The starting design is a 63-residue minibinder with three helices, modelled against strands and loops of bacterial elongation factor P.

Target sequence: MLSYSDLRPGTAFIMDGDPYVVLEYNFLRMQQRKPVAQTKIKNLRTGKTIQRTFHQNESFKEAEIGKETIIYIYNNRGKYWFHKEGNRKERFSIDTSVLGNAVNFLKENTEVTASIFKKDIINISIPVKMDLQVTETPPGVRGNTAQGGSKEAILETGYKLQVPFFINPGDIVRVNTETGEYTERVEKV

Starting binder: NEAREFRRFARLFRQQLAAARSEREAARVYQRFAREFERRLGGSPYFLDFVQIYQQALERRRQ

The predicted pose of the binder on its target:
Amino acid sequence: MLSYSDLRPGTAFIMDGDPYVVLEYNFLRMQQRKPVAQTKIKNLRTGKTIQRTFHQNESFKEAEIGKETIIYIYNNRGKYWFHKEGNRKERFSIDTSVLGNAVNFLKENTEVTASIFKKDIINISIPVKMDLQVTETPPGVRGNTAQGGSKEAILETGYKLQVPFFINPGDIVRVNTETGEYTERVEKV
Amino acid sequence: NEAREFRRFARLFRQQLAAARSEREAARVYQRFAREFERRLGGSPYFLDFVQIYQQALERRRQ
């Protein structure tokens, strides 16, 4: 059990059923007042960072968080299938609740990092930059509209985004997977 | 690419951790690099690798 004074930077602990890591820690001791631990902590399931003050009566269990590289295979009947790196025959699915926004960018053989808590995959991380093929987009028109018009495109994953008018079906575009936005054309058909 | 950017980030981080004269100074280095990680590499697959570098540095100091 970790006391409030044990939540030092880099410590992993369990709070409200979720694993957290301590990013910042300030132990505040004032004369004639009980000390407090001021922290900045990151929820390893959601990726969200919060500030929290802990008091003398609070204690927590340590969390052990593993990391594992896994490879995306395909979507089959609504299930997203992966295999462990180096073991293509051992296959498993991951729920969309764990995958979240990543489903928009997974293509065959994408390497992802799985965060493991108590033998469960609680989160996956994909590359921030991914190169994906455009499968559908209307022709770019308007004679003098070179000044930054945009149009909708559908990527090979089914994800829809805004792209410049010069993008054609078959082009490979680079997408920022955090923002969901087009960044550049990588390959022209 | 993100891997190359993280390798550069991690090399500098390890250098500053090694130069820290105390566990308190190492914690300040960690806190500064954690803010920089969130700004430059937030959402990347390297956050746990970043934390592990610090945890290993603490273990070495306590030997």

Helices 2 and 3 make most of the contact. Binder Tyr30 and Tyr54 lie against target Pro9 and Gly10, while binder Phe47, Leu48 and Val51 cover a nonpolar patch around target Val21, Leu23 and Leu44. Salt bridges join binder Arg35, Glu38 and Asp49 to target Glu24, Lys42 and Lys67, respectively.

All structures here are computed, and every outcome comes from comparing predictions rather than measurements. Each step makes substitutions in the template, meaning the best binder so far.

## Step 1: Positions 7, 30 and 31

How would binding shift with p.Arg7Gln, p.Tyr30Phe and p.Gln31Asp? It is predicted to weaken greatly, with no reliable pose. Binder Arg7 has no steady contact to lose, but Phe30 lacks the hydroxyl for a hydrogen bond to target Val22's backbone. Binder Asp31 also brings a negative charge toward target Glu24, possibly causing repulsion.

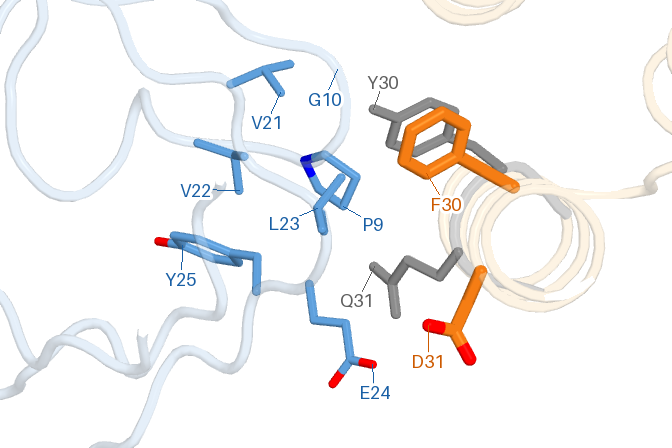
The p.Tyr30Phe and p.Gln31Asp sites, with old side chains gray, new ones orange and target residues, including Val22 and Glu24, blue. Throughout, dashed lines are the polar contacts of just the one model drawn; a bond that most other predictions lack is treated as absent in the text.

## Step 2: Positions 31 and 54

Is the variant with p.Gln31Leu and p.Tyr54Ser worse at binding than the template? Yes, it is predicted to be far worse. Binder Leu31 offers target Glu24 no polar partner, and serine may be too small to replace the ring covering target Pro9 and Gly10.

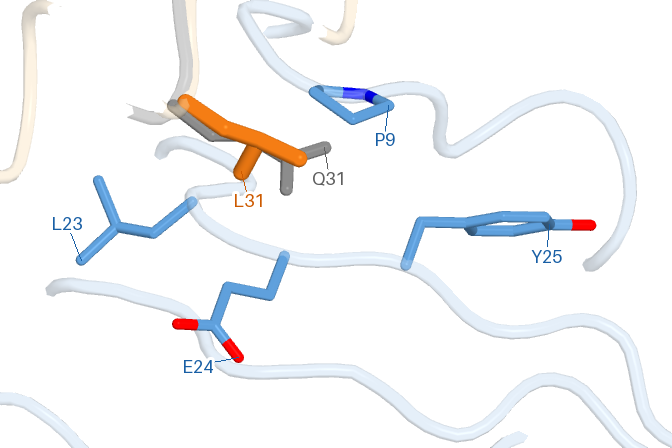
The p.Gln31Leu site with target Pro9, Leu23, Glu24 and Tyr25.

## Step 3: Positions 2, 35 and 54

Do p.Glu2Val, p.Arg35Asn and p.Tyr54Ile enhance affinity over the template? No, predicted affinity falls sharply. Neutral asparagine cannot keep the salt bridge to target Glu24, and branched isoleucine may fit target Pro9 less well than a flat ring. Binder Glu2, which touches target Val128, changes too, so the cause is unresolved.

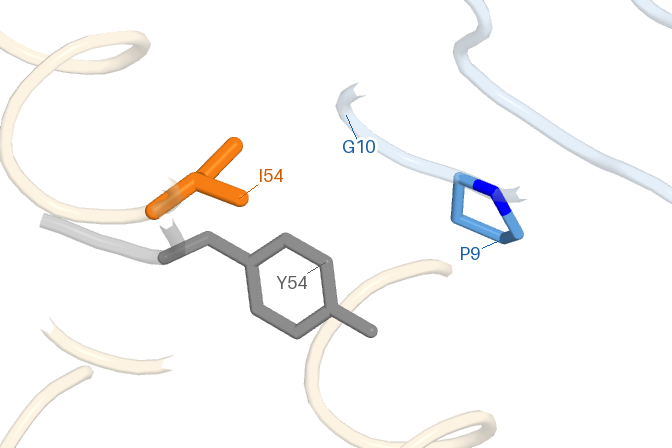
The p.Tyr54Ile substitution laid onto the template's pose, with target Pro9 and Gly10.

## Step 4: Positions 47, 48 and 55

What happens to binding with p.Phe47Leu, p.Leu48Met and p.Gln55Leu? It is expected to weaken greatly. Binder positions 47 and 48 stay nonpolar but change shape where they meet target Leu44. Binder Leu55 cannot make glutamine's side-chain hydrogen bond to target Gly10's backbone.

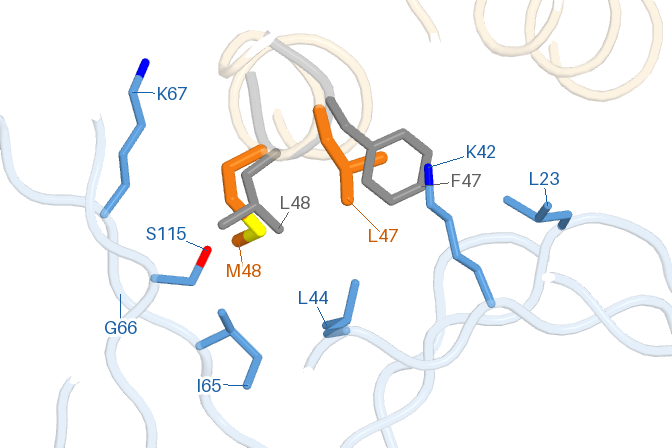
The p.Phe47Leu and p.Leu48Met substitutions laid onto the template's pose, with target Leu23, Leu44 and Ile65.

## Step 5: Positions 2, 47 and 48

Is the variant with p.Glu2Arg, p.Phe47Leu and p.Leu48Met a worse binder? Yes, far worse in the prediction. Binder Gln55 stays this time, while the charge beside target Val128 reverses. The pair shared with step 4 may fit the nonpolar patch poorly, though it is never tested alone.

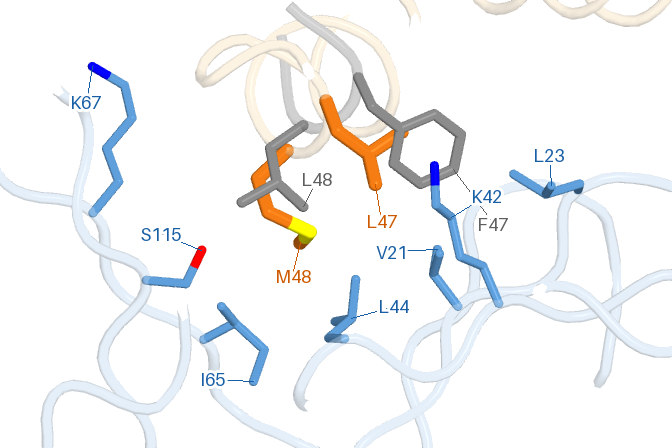
The p.Phe47Leu and p.Leu48Met sites with target Val21, Leu44 and Ile65.

## Step 6: Positions 35 and 47

Do p.Arg35Ser and p.Phe47Tyr enhance affinity? No, computed affinity is greatly diminished. Serine gives up the salt bridge to target Glu24. Tyrosine adds a hydroxyl near target Val21, Leu23 and Leu44, where burying a polar group could be costly.

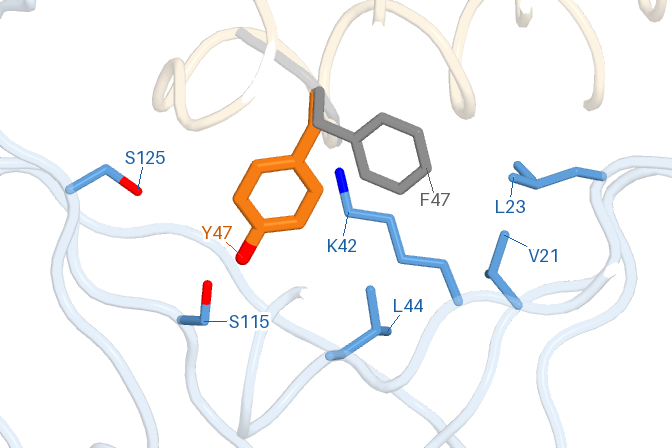
The p.Phe47Tyr substitution laid onto the template's pose, with target Val21, Leu23 and Leu44.

## Step 7: Positions 27, 38 and 54

How would binding respond to p.Ala27Phe, p.Glu38Gln and p.Tyr54Phe? It is predicted to become much weaker. Binder Ala27 only grazes target Pro9, and a ring may not fit there. The variant also loses the charge paired with target Lys42 and the hydroxyl of binder Tyr54, and any of these could matter.

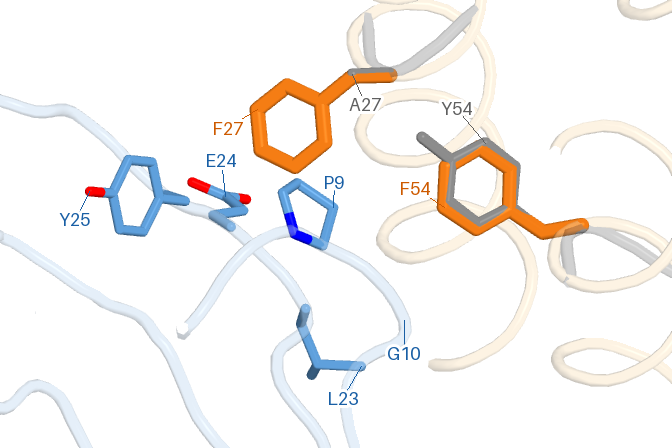
The p.Ala27Phe and p.Tyr54Phe substitutions laid onto the template's pose, with target Pro9 and Gly10.

## Step 8: Positions 2, 30 and 31

Is binding worse with p.Glu2Tyr, p.Tyr30Lys and p.Gln31Arg? Yes, it is modelled as far worse. A charged lysine probably suits target Pro9 and Leu23 less than an aromatic ring does. With no trustworthy pose, it is unclear whether binder Arg31 reaches target Glu24 or binder Tyr2 meets target Val128.

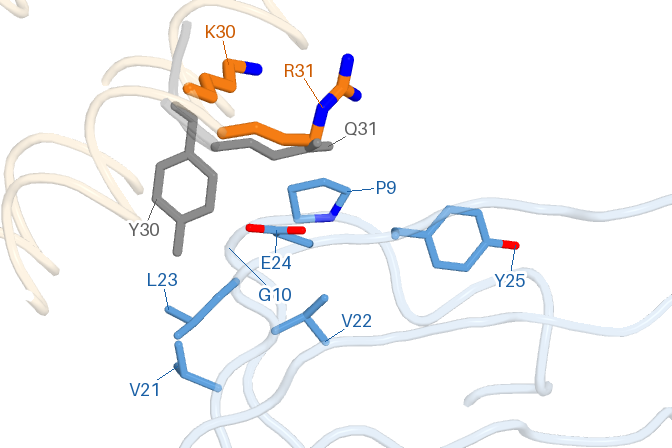
The p.Tyr30Lys and p.Gln31Arg substitutions laid onto the template's pose, with target Pro9, Leu23 and Glu24.

## Step 9: Positions 30, 31 and 45

Do p.Tyr30Phe, p.Gln31Asp and p.Pro45Asn raise affinity? No, predicted affinity drops steeply. Binder Pro45 only brushes target Lys67, Thr113 and Ser125. The other substitutions repeat step 1, so repulsion between binder Asp31 and target Glu24 is again plausible but unproven.

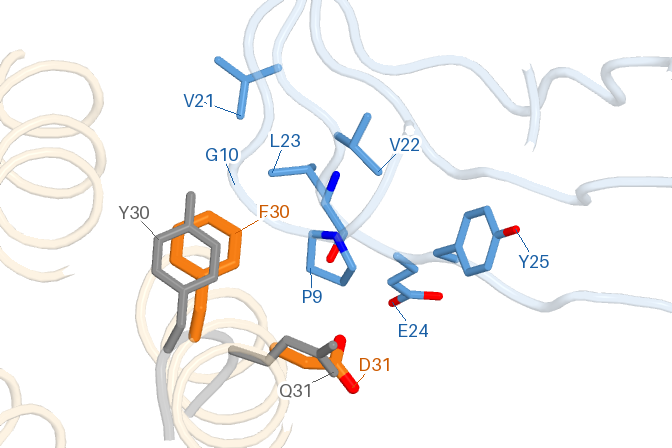
The p.Tyr30Phe and p.Gln31Asp sites with target Val22, Leu23 and Glu24.

## Step 10: Positions 1, 49 and 52

How would binding shift with p.Asn1Gln, p.Asp49Glu and p.Gln52Tyr? It is predicted to strengthen, and this variant becomes the template. None of the new residues holds a steady contact, and the salt bridge to target Lys67 disappears, so local contacts do not explain the gain.

The pose shifts, however. Binder Gln31 gains a hydrogen bond to target Tyr25's backbone, and binder Arg35 settles against target Glu24. Meanwhile, binder Glu2 leaves target Val128, and binder Leu48 leaves target Ile65.

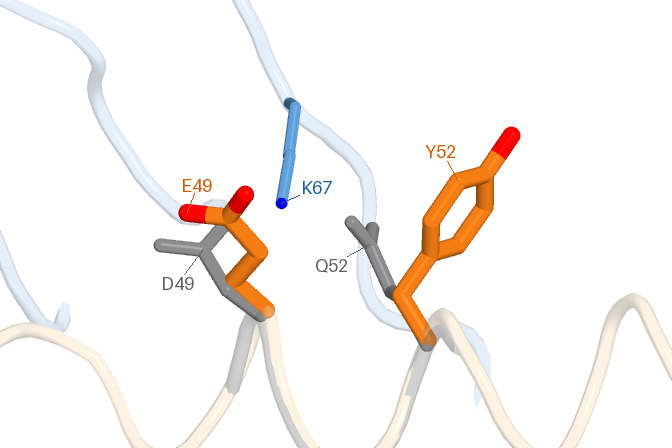
The p.Asp49Glu and p.Gln52Tyr sites with target Lys67, the old binder laid onto the new pose.

## Step 11: Positions 38 and 55

Is the variant with p.Glu38Arg and p.Gln55Thr worse at binding than the new template? Yes, it is computed to be much worse. Binder Glu38 pairs with target Lys42 and hydrogen-bonds to target Thr49, so arginine probably turns attraction into repulsion. Threonine may also fall short of target Gly10's backbone.

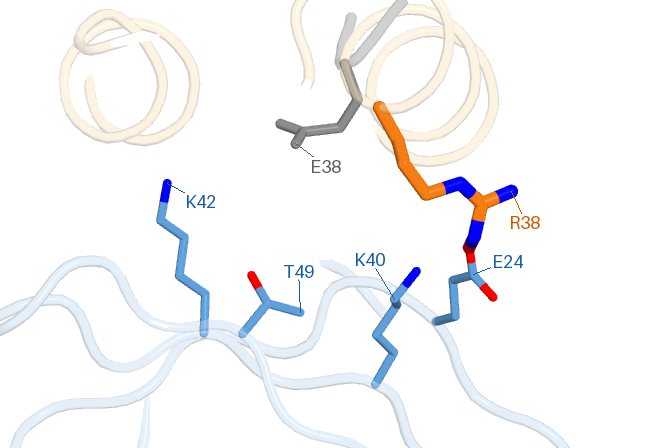
The p.Glu38Arg site with target Glu24, Lys40, Lys42 and Thr49.

## Step 12: Positions 3, 46 and 47

Do p.Ala3Leu, p.Tyr46Pro and p.Phe47Arg enhance affinity? No, expected affinity is far lower. Binder Ala3 and Tyr46 hardly reach target Glu178, but proline could distort helix 3. Arginine brings positive charge to the nonpolar patch beside target Lys42, a likely mismatch.

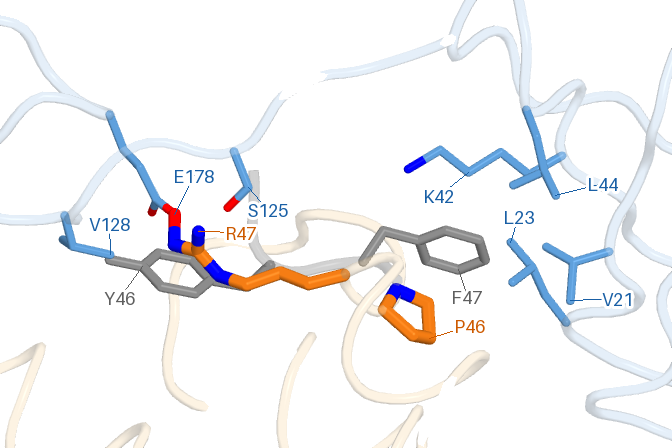
The p.Tyr46Pro and p.Phe47Arg sites with target Lys42, Leu44 and Glu178.

## Step 13: Positions 47 and 49

What would p.Phe47Tyr and p.Glu49Trp do to binding? They are predicted to weaken it greatly. As in step 6, a hydroxyl may be unwelcome near target Val21 and Leu23. Binder Glu49 has no stable contact in this template, though tryptophan's bulk could add its own penalty.

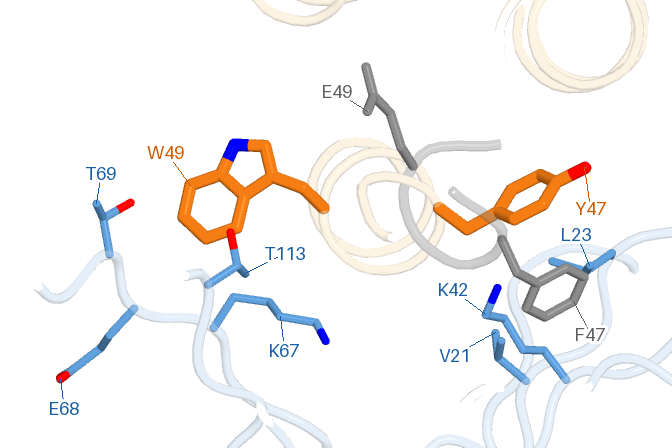
The p.Phe47Tyr and p.Glu49Trp sites with target Val21, Leu23 and Lys67.

## Step 14: Positions 1, 47 and 55

Is binding worse with p.Gln1Val, p.Phe47His and p.Gln55Asn? Yes, the predicted loss is large. Histidine keeps a ring but may be too polar for the target's nonpolar patch, and asparagine shortens the reach toward target Gly10. Binder Gln1 has no lasting contact here.

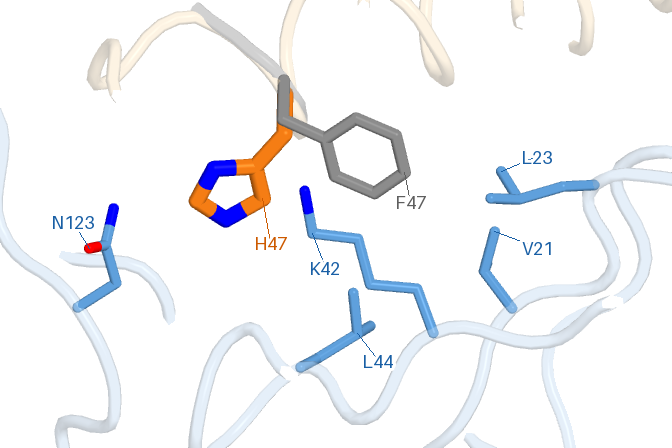
The p.Phe47His substitution laid onto the template's pose, with target Val21, Leu23 and Leu44.

## Step 15: Positions 1, 38 and 54

Do p.Gln1Tyr, p.Glu38Tyr and p.Tyr54Gln improve affinity? No, modelled affinity is greatly reduced. Besides altering its free end, the binder loses both the charge that pairs with target Lys42 and the ring over target Pro9 and Gly10. Either loss could contribute.

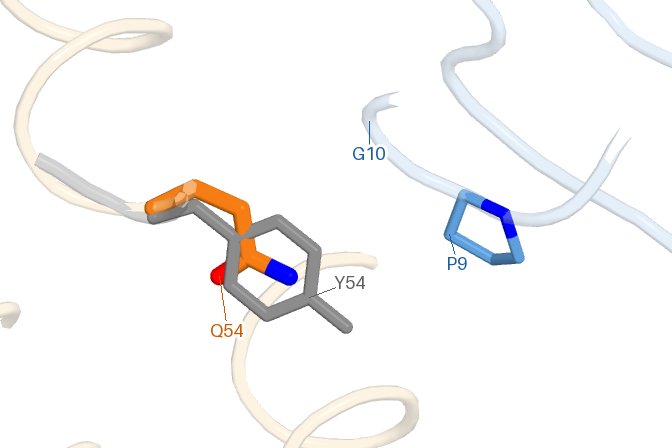
The p.Tyr54Gln substitution laid onto the template's pose, with target Pro9 and Gly10.

## Step 16: Positions 3 and 34

How would binding change with p.Ala3Phe and p.Ala34Leu? It is expected to weaken sharply. Binder Ala34 already rests against target Leu23, so leucine may crowd the interface. Phenylalanine also adds bulk where binder Ala3 skims target Glu178.

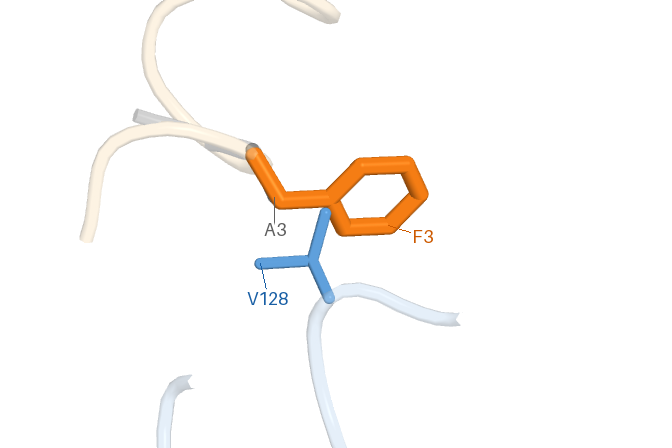
The p.Ala3Phe substitution laid onto the template's pose, with target Val128.

## Step 17: Positions 2, 30 and 47

Is the variant with p.Glu2Leu, p.Tyr30Phe and p.Phe47Met a worse binder? No, it is predicted to be better and becomes the template. Binder Phe30 loses the hydrogen bond to target Val22 but keeps its packing and adds target Val21. Binder Met47 retains only the contact with target Lys42, and binder Leu2 now lightly touches target Glu178.

Elsewhere, binder Leu48 reaches target Ser115, and target Lys67 gains a salt bridge from binder Glu49 and packing from binder Tyr52. These gains may outweigh binder Tyr54 leaving target Pro9 and binder Gln55 losing its bond to target Gly10. No single substitution can take the credit, but the result casts more suspicion on binder Asp31 in steps 1 and 9.

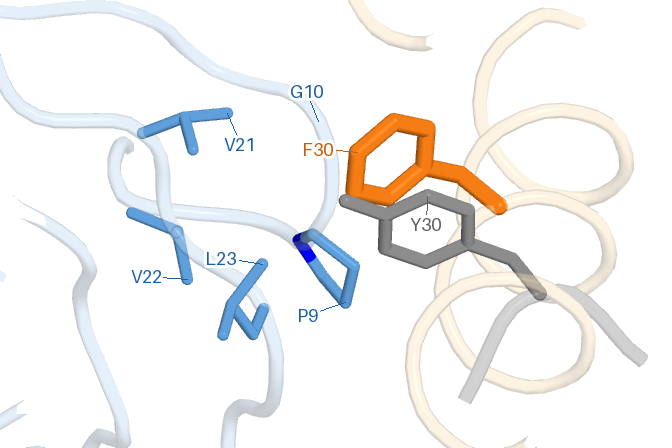
The p.Tyr30Phe site with target Pro9, Gly10, Val21, Val22 and Leu23.

## Step 18: Positions 43 and 49

Do p.Gly43Pro and p.Glu49Asp enhance affinity over the template? Yes, predicted affinity rises, and both are kept. The restored binder Asp49 maintains the salt bridge to target Lys67. Binder position 43 has no steady contact before or after, though proline may stiffen its loop.

Binder Val51 gains contact with target Leu44. However, binder Phe30 leaves target Leu23, and binder Gln31 and Arg35 lose the contacts added in step 10, so contacts alone do not explain the improvement.

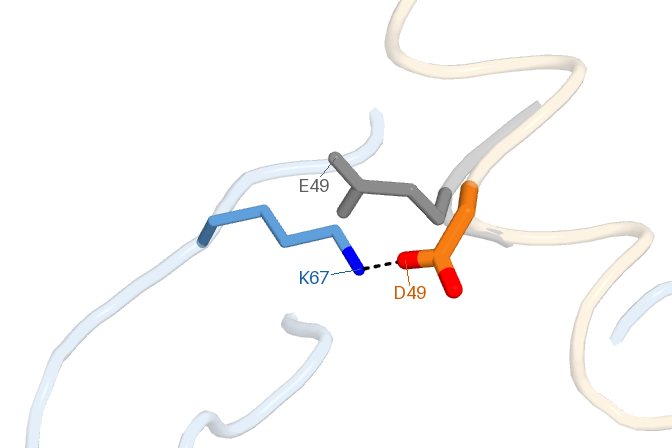
The p.Glu49Asp site with target Lys67.

## The resulting design

The step 18 design is the best overall, predicted to bind far better than the start: QLAREFRRFARLFRQQLAAARSEREAARVFQRFAREFERRLGPSPYMLDFVYIYQQALERRRQ

It carries p.Asn1Gln, p.Glu2Leu, p.Tyr30Phe, p.Gly43Pro, p.Phe47Met and p.Gln52Tyr. In its confidently modelled interface, the backbone of binder residues 1 to 3 hydrogen-bonds to target Glu178, as does binder Tyr46. Binder Gln55 now bonds to the backbone of target Ala63 and Ile65.

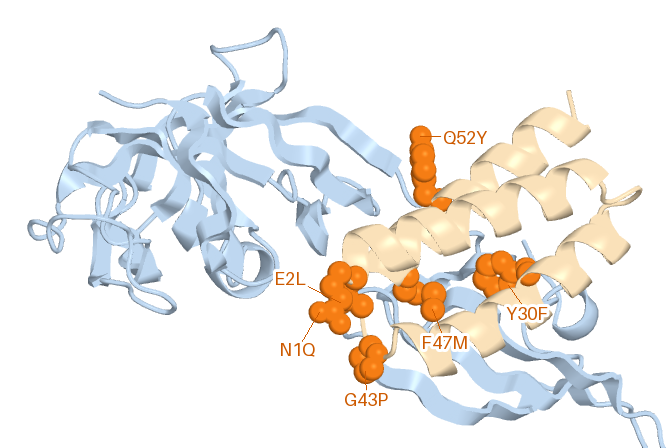
The final complex, with the target pale blue, the binder pale orange and side chains that differ from the start as orange spheres.

Because substitutions always come in groups, and no rejected variant has a reliable pose, lessons about single positions are inferences. The predictions favor a nonpolar centre: aromatic rings at binder positions 30 and 54 over the target's Pro9–Gly10 stretch, binder Leu48 and Val51 around target Leu44, and phenylalanine or methionine at binder position 47. Around it, they favor complementary charges, with binder Arg35, Glu38 and Asp49 facing target Glu24, Lys42 and Lys67. Neutral glutamines at binder positions 31 and 55, and binder Tyr52 against target Gly66 and Lys67, complete the favored surface.

The predictions disfavor combinations that remove the charges at binder positions 35 or 38, replace Gln31 or Tyr54, enlarge the alanines at 3, 27 or 34, put lysine at 30, or put leucine or a polar or charged side chain at 47.